Client: The target is an ImmA/IrrE family metallo-endopeptidase from the PVC group, possibly a single domain of it: MNIPFIENEEIWKQADAFRASRELVGNNLPPIDVLYIVDVALGFDVIDIPNLFADLQMDAAIVPGGKAIYVDKDALEGWDRHDRWSEKRLRFSIAHELGHHVMHQAVMADVSFSDFVTFKRWILDHRRSGRIEDQANEFAGRFLVPSEILLAEYDAVQKRMSAAEPRWREIEGARAFVAKSIAPHFGVNPQVIETRFDHERIWPLE

The starting nanobody, numbered sequentially along its chain, is: DVQLQASGGGSVQAGGSLRLSCVASQNNITLNIVGWYRQVPGSQRERVALIIARDIFYAGSVEGRFTISRDNAKNSIYLQMNNLKPEDSAVYYCRASDGEIYWGQGTQVTVSS

Predicted complex (target, then binder):
Amino acid sequence: MNIPFIENEEIWKQADAFRASRELVGNNLPPIDVLYIVDVALGFDVIDIPNLFADLQMDAAIVPGGKAIYVDKDALEGWDRHDRWSEKRLRFSIAHELGHHVMHQAVMADVSFSDFVTFKRWILDHRRSGRIEDQANEFAGRFLVPSEILLAEYDAVQKRMSAAEPRWREIEGARAFVAKSIAPHFGVNPQVIETRFDHERIWPLE
Amino acid sequence: DVQLQASGGGSVQAGGSLRLSCVASQNNITLNIVGWYRQVPGSQRERVALIIARDIFYAGSVEGRFTISRDNAKNSIYLQMNNLKPEDSAVYYCRASDGEIYWGQGTQVTVSS
Repeated sequence: MNIPFIENEEIWKQADAFRASRELVGNNLPPIDVLYIVDVALGFDVIDIPNLFADLQMDAAIVPGGKAIYVDKDALEGWDRHDRWSEKRLRFSIAHELGHHVMHQAVMADVSFSDFVTFKRWILDHRRSGRIEDQANEFAGRFLVPSEILLAEYDAVQKRMSAAEPRWREIEGARAFVAKSIAPHFGVNPQVIETRFDHERIWPLE
Repeated sequence: DVQLQASGGGSVQAGGSLRLSCVASQNNITLNIVGWYRQVPGSQRERVALIIARDIFYAGSVEGRFTISRDNAKNSIYLQMNNLKPEDSAVYYCRASDGEIYWGQGTQVTVSS
């Protein structure tokens, strides 16, 4: 099976285009409501699966061949309780699966499943790794964190820090601190913000 | 396996109200995804309202008129239907998920002009 190579710039373009698509209009501002997107905008059946994460190390999985998404039951219960860690993790996991939906349709179109047992067996035999998962991760980070809003949040933090300490960027841990300050606006882990800084050269510290 | 018993349908005049109820048979599981769908003969079943964890989604045609709710202590799901219109006439089915999708048997709602 040939996995297409997709440049980061093309991934970013596809993520931006999907976020701006007609299906998502009115529901594409951070923190992005990924459950609205899969259920209402795309019309997927959302199905909670006991032990999805324990069995497959996935919080969510789009089902090839049908319009369904499996979601880990414990992850969804964490979402229900406003558990910040669970929310950030599930948001990213669903956005990752949306990356497969947007960019990897051709690969997924070769298989279909009628139930979770059959899907689980197939996943255990055909573990995805490497480039296809890296592309989905890149998509997720770009999709959840719109560039205009990221740059506006960064500019605001930069101005406050510069007013207090002109050499603030030289302080050890400054980048991690800025990422922690920005990430809550998007409902993502700070590492998502740091990855954006690295890959888009927004913060060339070190 | 989950069994769902829907009730509360009936006939009303346009502008009237009805409250649908759905009781799940199992008390030892958490039903995180519950909802109401409706179907007119010869058409596909259409989503009316859905709870996914804490989030609630409505079809545009019923938003502002219908309210879905859930009582975890009674293992029950409700649909309050206000300002009913003839186009709301259908068989209403409750839905739940736990490893797969489960459906109630349906309850008829008829709204006359």

Consultant: Every structure and binding outcome here is a computational prediction, not a measurement.

Client: The first trial makes D55K in the nanobody's CDR2 and D98Y in CDR3. What happens?

Consultant: The pair is predicted to be helpful and becomes the baseline. D55 sat near the target's like-charged D33; K55 forms a salt bridge with it, though a hydrogen bond to target W79 goes. Y98 gives up a salt bridge with target K73 but packs against P50 and K73, and removes a negative charge beside target D48. Relieving repulsion may explain the gain, but neither mutation can be credited alone.

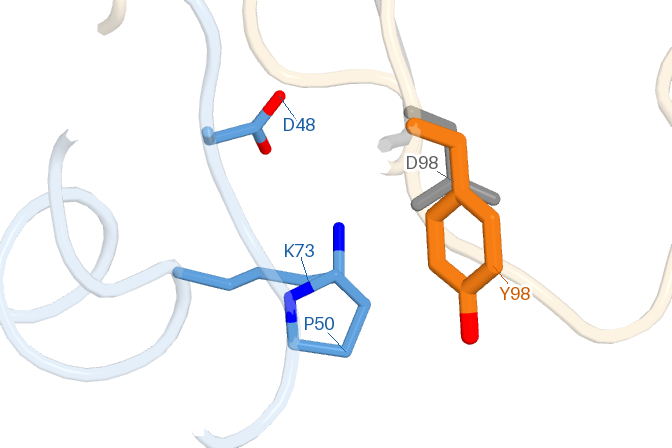
D98Y near target D48, P50 and K73, with the old side chain gray, the new one orange and target residues blue. Throughout, dashed lines are the polar contacts of just the one model drawn; the text goes by what most predictions agree on, which may be fewer bonds.

Client: What about Y98K with I101V, both in CDR3?

Consultant: That is a large predicted loss, with no reliable binding pose. Y98 lay against target P50 and K73, and I101 against D45 and I47. Lysine may repel K73, while valine offers less packing surface.

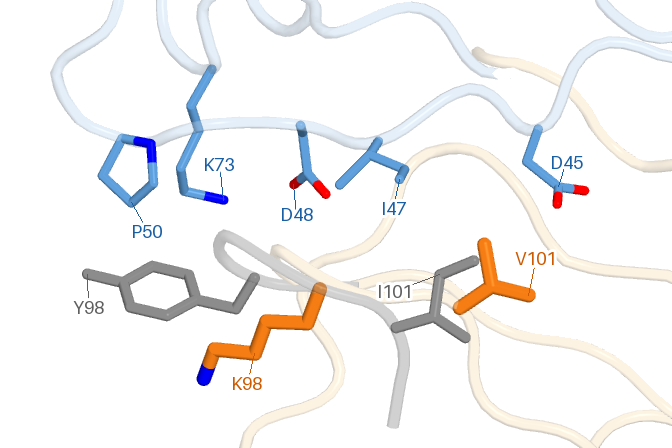
Y98K and I101V with target D45, I47, D48, P50 and K73.

Client: And N32R in CDR1 with R54K in CDR2?

Consultant: Predicted binding is greatly reduced, and the nanobody's placement becomes uncertain. N32 hydrogen-bonded to target D48 and E77, while R54 engaged W79, D80 and H82 and formed a salt bridge with E87. Arginine may be too long at 32, and lysine lacks arginine's flat, hydrogen-bonding tip at 54.

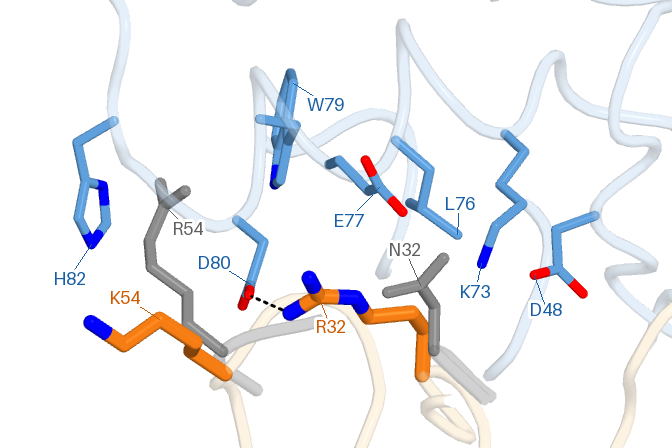
N32R and R54K with target D48, K73, L76, E77, W79, D80 and H82.

Client: How does T30N in CDR1 fare with I52N in CDR2?

Consultant: They are predicted to destabilize the complex severely, leaving no trustworthy arrangement. T30 bonded to target K73 through its backbone, which asparagine could also do. I52 packed against target L35, D39 and V46, a largely hydrophobic patch that probably suits a polar amide poorly, though the mutations are not separated.

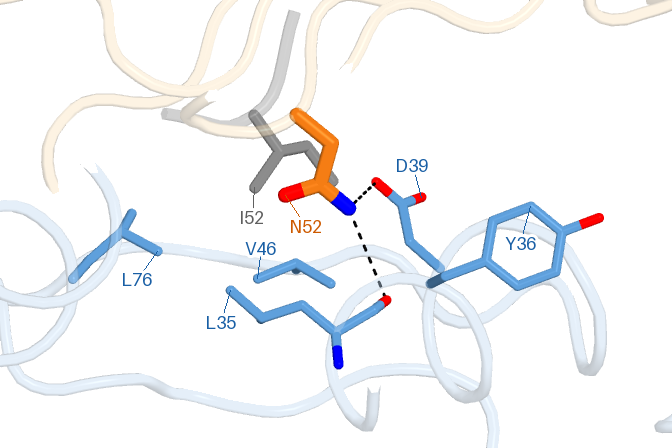
I52N with target L35, Y36, D39, V46 and L76.

Client: Suppose T30N is paired with I101W.

Consultant: This is predicted to be very harmful, and no dependable pose emerges. Tryptophan may be too bulky where I101 rested on target D45 and I47. T30N never appears alone, so its share is unknown.

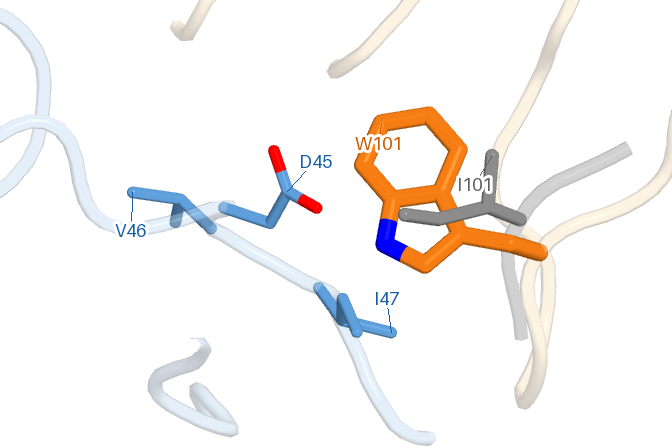
I101W with target D45, V46 and I47.

Client: What does R95S in CDR3 do?

Consultant: It brings a large predicted loss, with no convincing docked structure. R95 only grazed target D45 and V46, so its contacts hardly explain this. Its positive charge may matter near such an acidic surface.

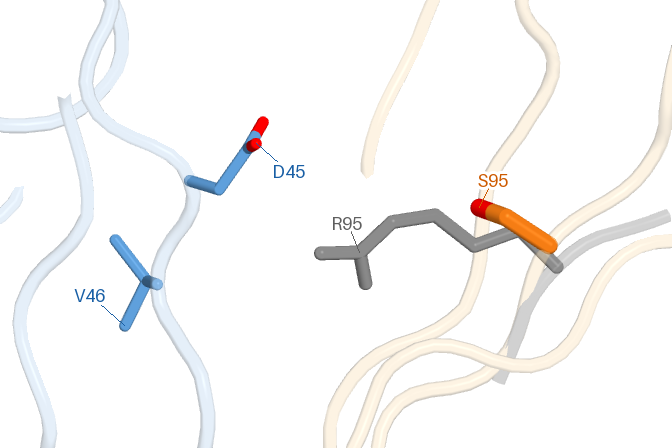
R95S with target D45 and V46.

Client: Next is F57W in CDR2 with G99N in CDR3.

Consultant: Predicted binding falls sharply, and the complex cannot be modelled with confidence. F57 packed against target Y36 and V40, and G99 made a backbone-to-backbone hydrogen bond with D48. A larger ring might crowd the first site, or losing glycine's flexibility might distort the second.

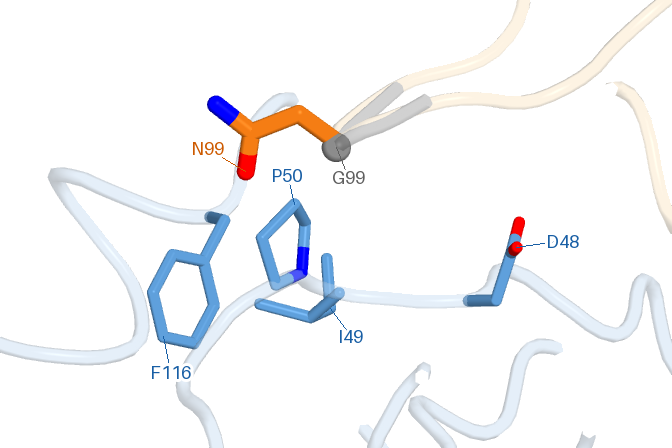
G99N with target D48, I49, P50 and F116.

Client: And N32D alone?

Consultant: It is predicted to be strongly harmful. N32 hydrogen-bonded to target D48 and E77; aspartate loses those bonds and puts a negative charge beside both. A new salt bridge with target K73 apparently cannot compensate. Since the side chains are nearly the same shape, charge and hydrogen bonding are the likely cause.

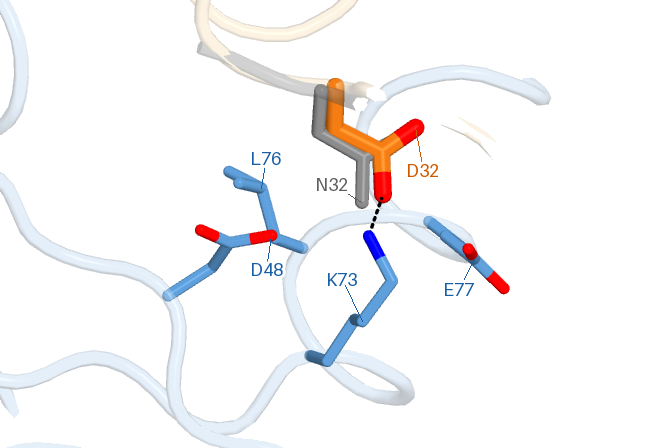
N32D with target D48, K73, L76 and E77.

Client: What about A53M and F57H, both in CDR2?

Consultant: Together they give a large predicted loss. M53 keeps alanine's contacts with target L76 and D80 and adds E77, while H57 still meets Y36 and V40. Some polar contacts appear elsewhere, but the nanobody's R54 loses its hold on target W79. Methionine may displace the loop, or histidine may be too polar for its patch.

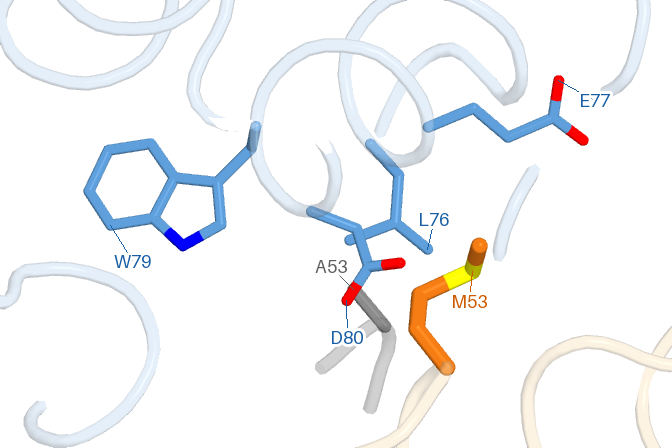
A53M with target L76, E77, W79 and D80.

Client: How do N32G and I33T in CDR1 turn out?

Consultant: They are predicted to destabilize the complex greatly, and its geometry is left unresolved. Glycine removes the amide that bonded to target D48 and E77. Threonine brings a hydroxyl where I33 packed against target V46, I47, D48 and L76. Either could be costly.

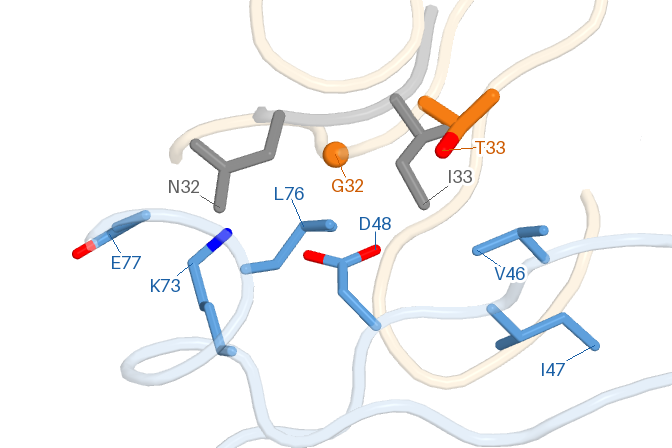
N32G and I33T with target V46, I47, D48, K73, L76 and E77.

Client: What follows from S97T in CDR3?

Consultant: Predicted binding is improved, and T97 joins the baseline. Like serine, it packs against target I47 and hydrogen-bonds to D48, so the contacts do not explain the gain. The extra methyl may tighten packing or steady the backbone while preserving the hydroxyl.

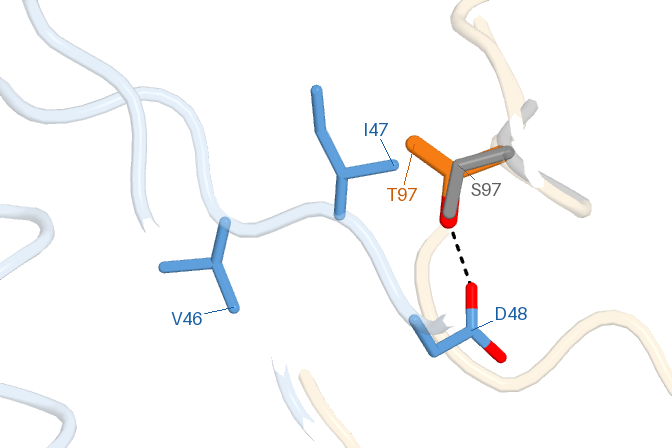
S97T with target V46, I47 and D48.

Client: And Y98R?

Consultant: The predicted loss is large, with no credible pose. Tyrosine's packing against target P50 and K73 is traded for a flexible, positive side chain. Repulsion from K73 would fit both this and the earlier lysine variant, despite the acidic D48 nearby.

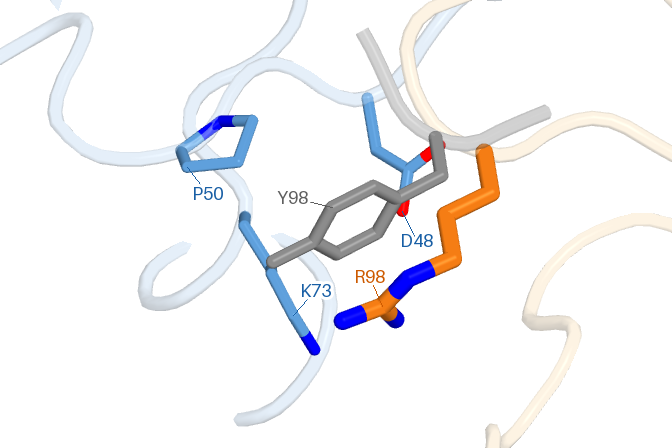
Y98R with target D48, P50 and K73.

Client: What happens with I33V in CDR1 and L50T in CDR2?

Consultant: This is a large predicted gain, and both enter the baseline. L50 scarcely reached target D39, whereas T50 hydrogen-bonds to it. V33 keeps contact with target V46 and D48 but leaves I47 and L76. The nanobody's F57 now also packs against target L35 and D39, and framework R70 forms a salt bridge with D80. Smaller side chains may let the surfaces settle together, though the credit cannot be divided.

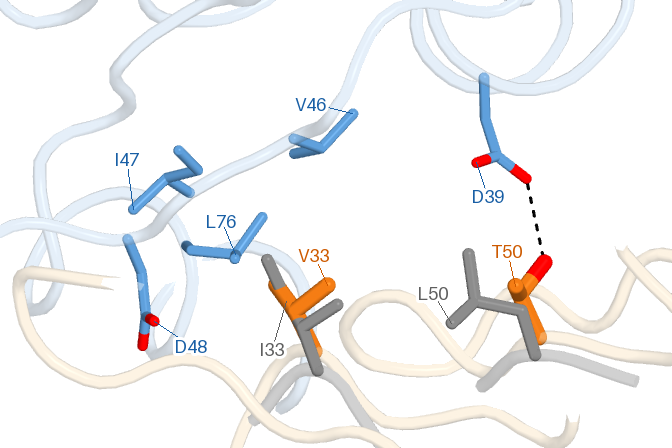
I33V and L50T with target D39, V46, I47, D48 and L76.

Client: How about A53L?

Consultant: It is predicted to be very harmful. Leucine adds target L76 to alanine's contacts with W79 and D80, but the nanobody's R54 loses its backbone-mediated hydrogen bonds with W79 and D80, and V33 comes off target D48. As with methionine, bulk here seems to disturb the neighboring arginine.

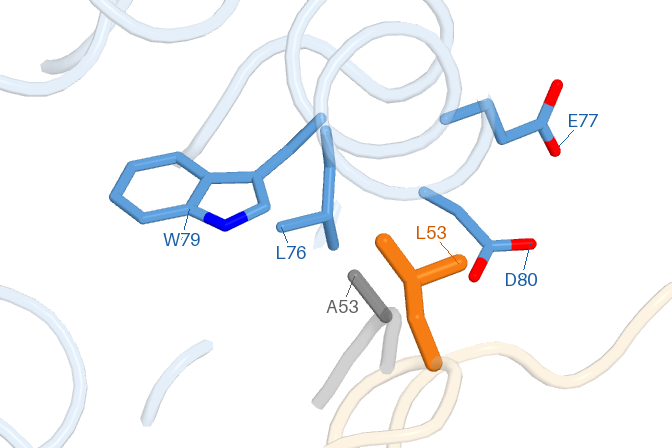
A53L with target L76, E77, W79 and D80.

Client: And R95T?

Consultant: Predicted binding is much reduced. In this baseline R95 forms a salt bridge with target D45, while threonine makes no lasting contact. The nanobody's Y37 gains a hydrogen bond to D45, but its R70 loses the bridge to target D80. Together with R95S, this suggests that arginine's reach and charge matter.

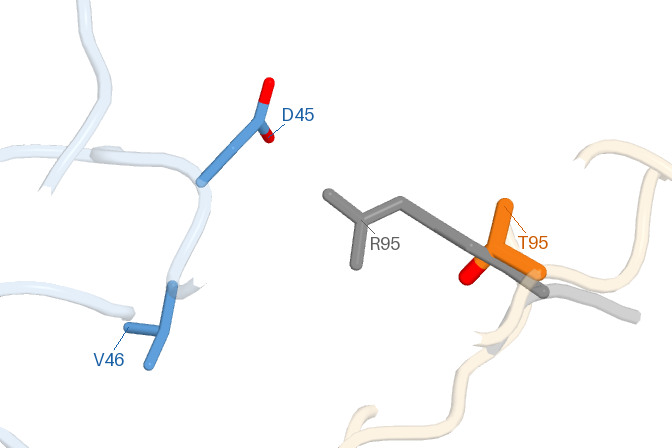
R95T with target D45 and V46.

Client: Which design is best overall?

Consultant: The one carrying I33V, L50T, D55K, S97T and D98Y, with a confidently modelled interface and predicted binding far better than at the start: DVQLQASGGGSVQAGGSLRLSCVASQNNITLNVVGWYRQVPGSQRERVATIIARKIFYAGSVEGRFTISRDNAKNSIYLQMNNLKPEDSAVYYCRATYGEIYWGQGTQVTVSS

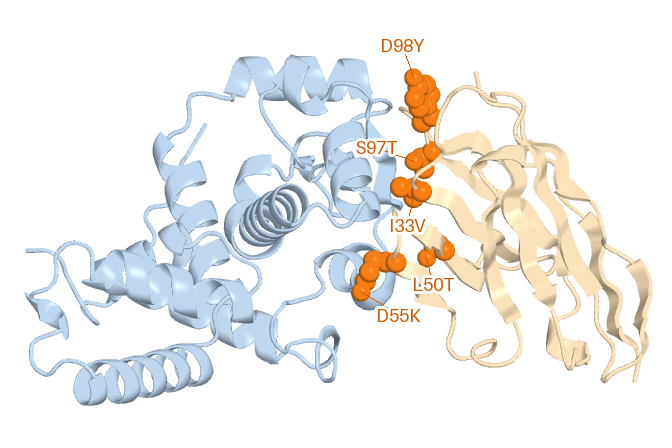
The final complex, with the target pale blue, the nanobody pale orange and side chains that differ from the start as orange spheres.

Client: So what does this target want from a binder?

Consultant: The predictions favor positive or neutral polar partners for its acidic residues: the nanobody's K55 for target D33, R95 for D45, R70 for D80 and R54 for E87, with T50 bonding to D39, T97 to D48, and N32 to D48 and E77. R54 also grips target W79 and H82, and G99 pairs with the D48 backbone.

They also favor moderately sized hydrophobic and aromatic side chains: V33, I52 and F57 over the target's L35, Y36, V40 and V46, I101 on I47, and Y98 on P50 and K73. Several of these preferences rest on paired mutations and are less certain. The clearest things to avoid, from single mutations, are a negative charge at nanobody position 32, bulk at 53, a short polar residue in place of R95, and arginine at 98.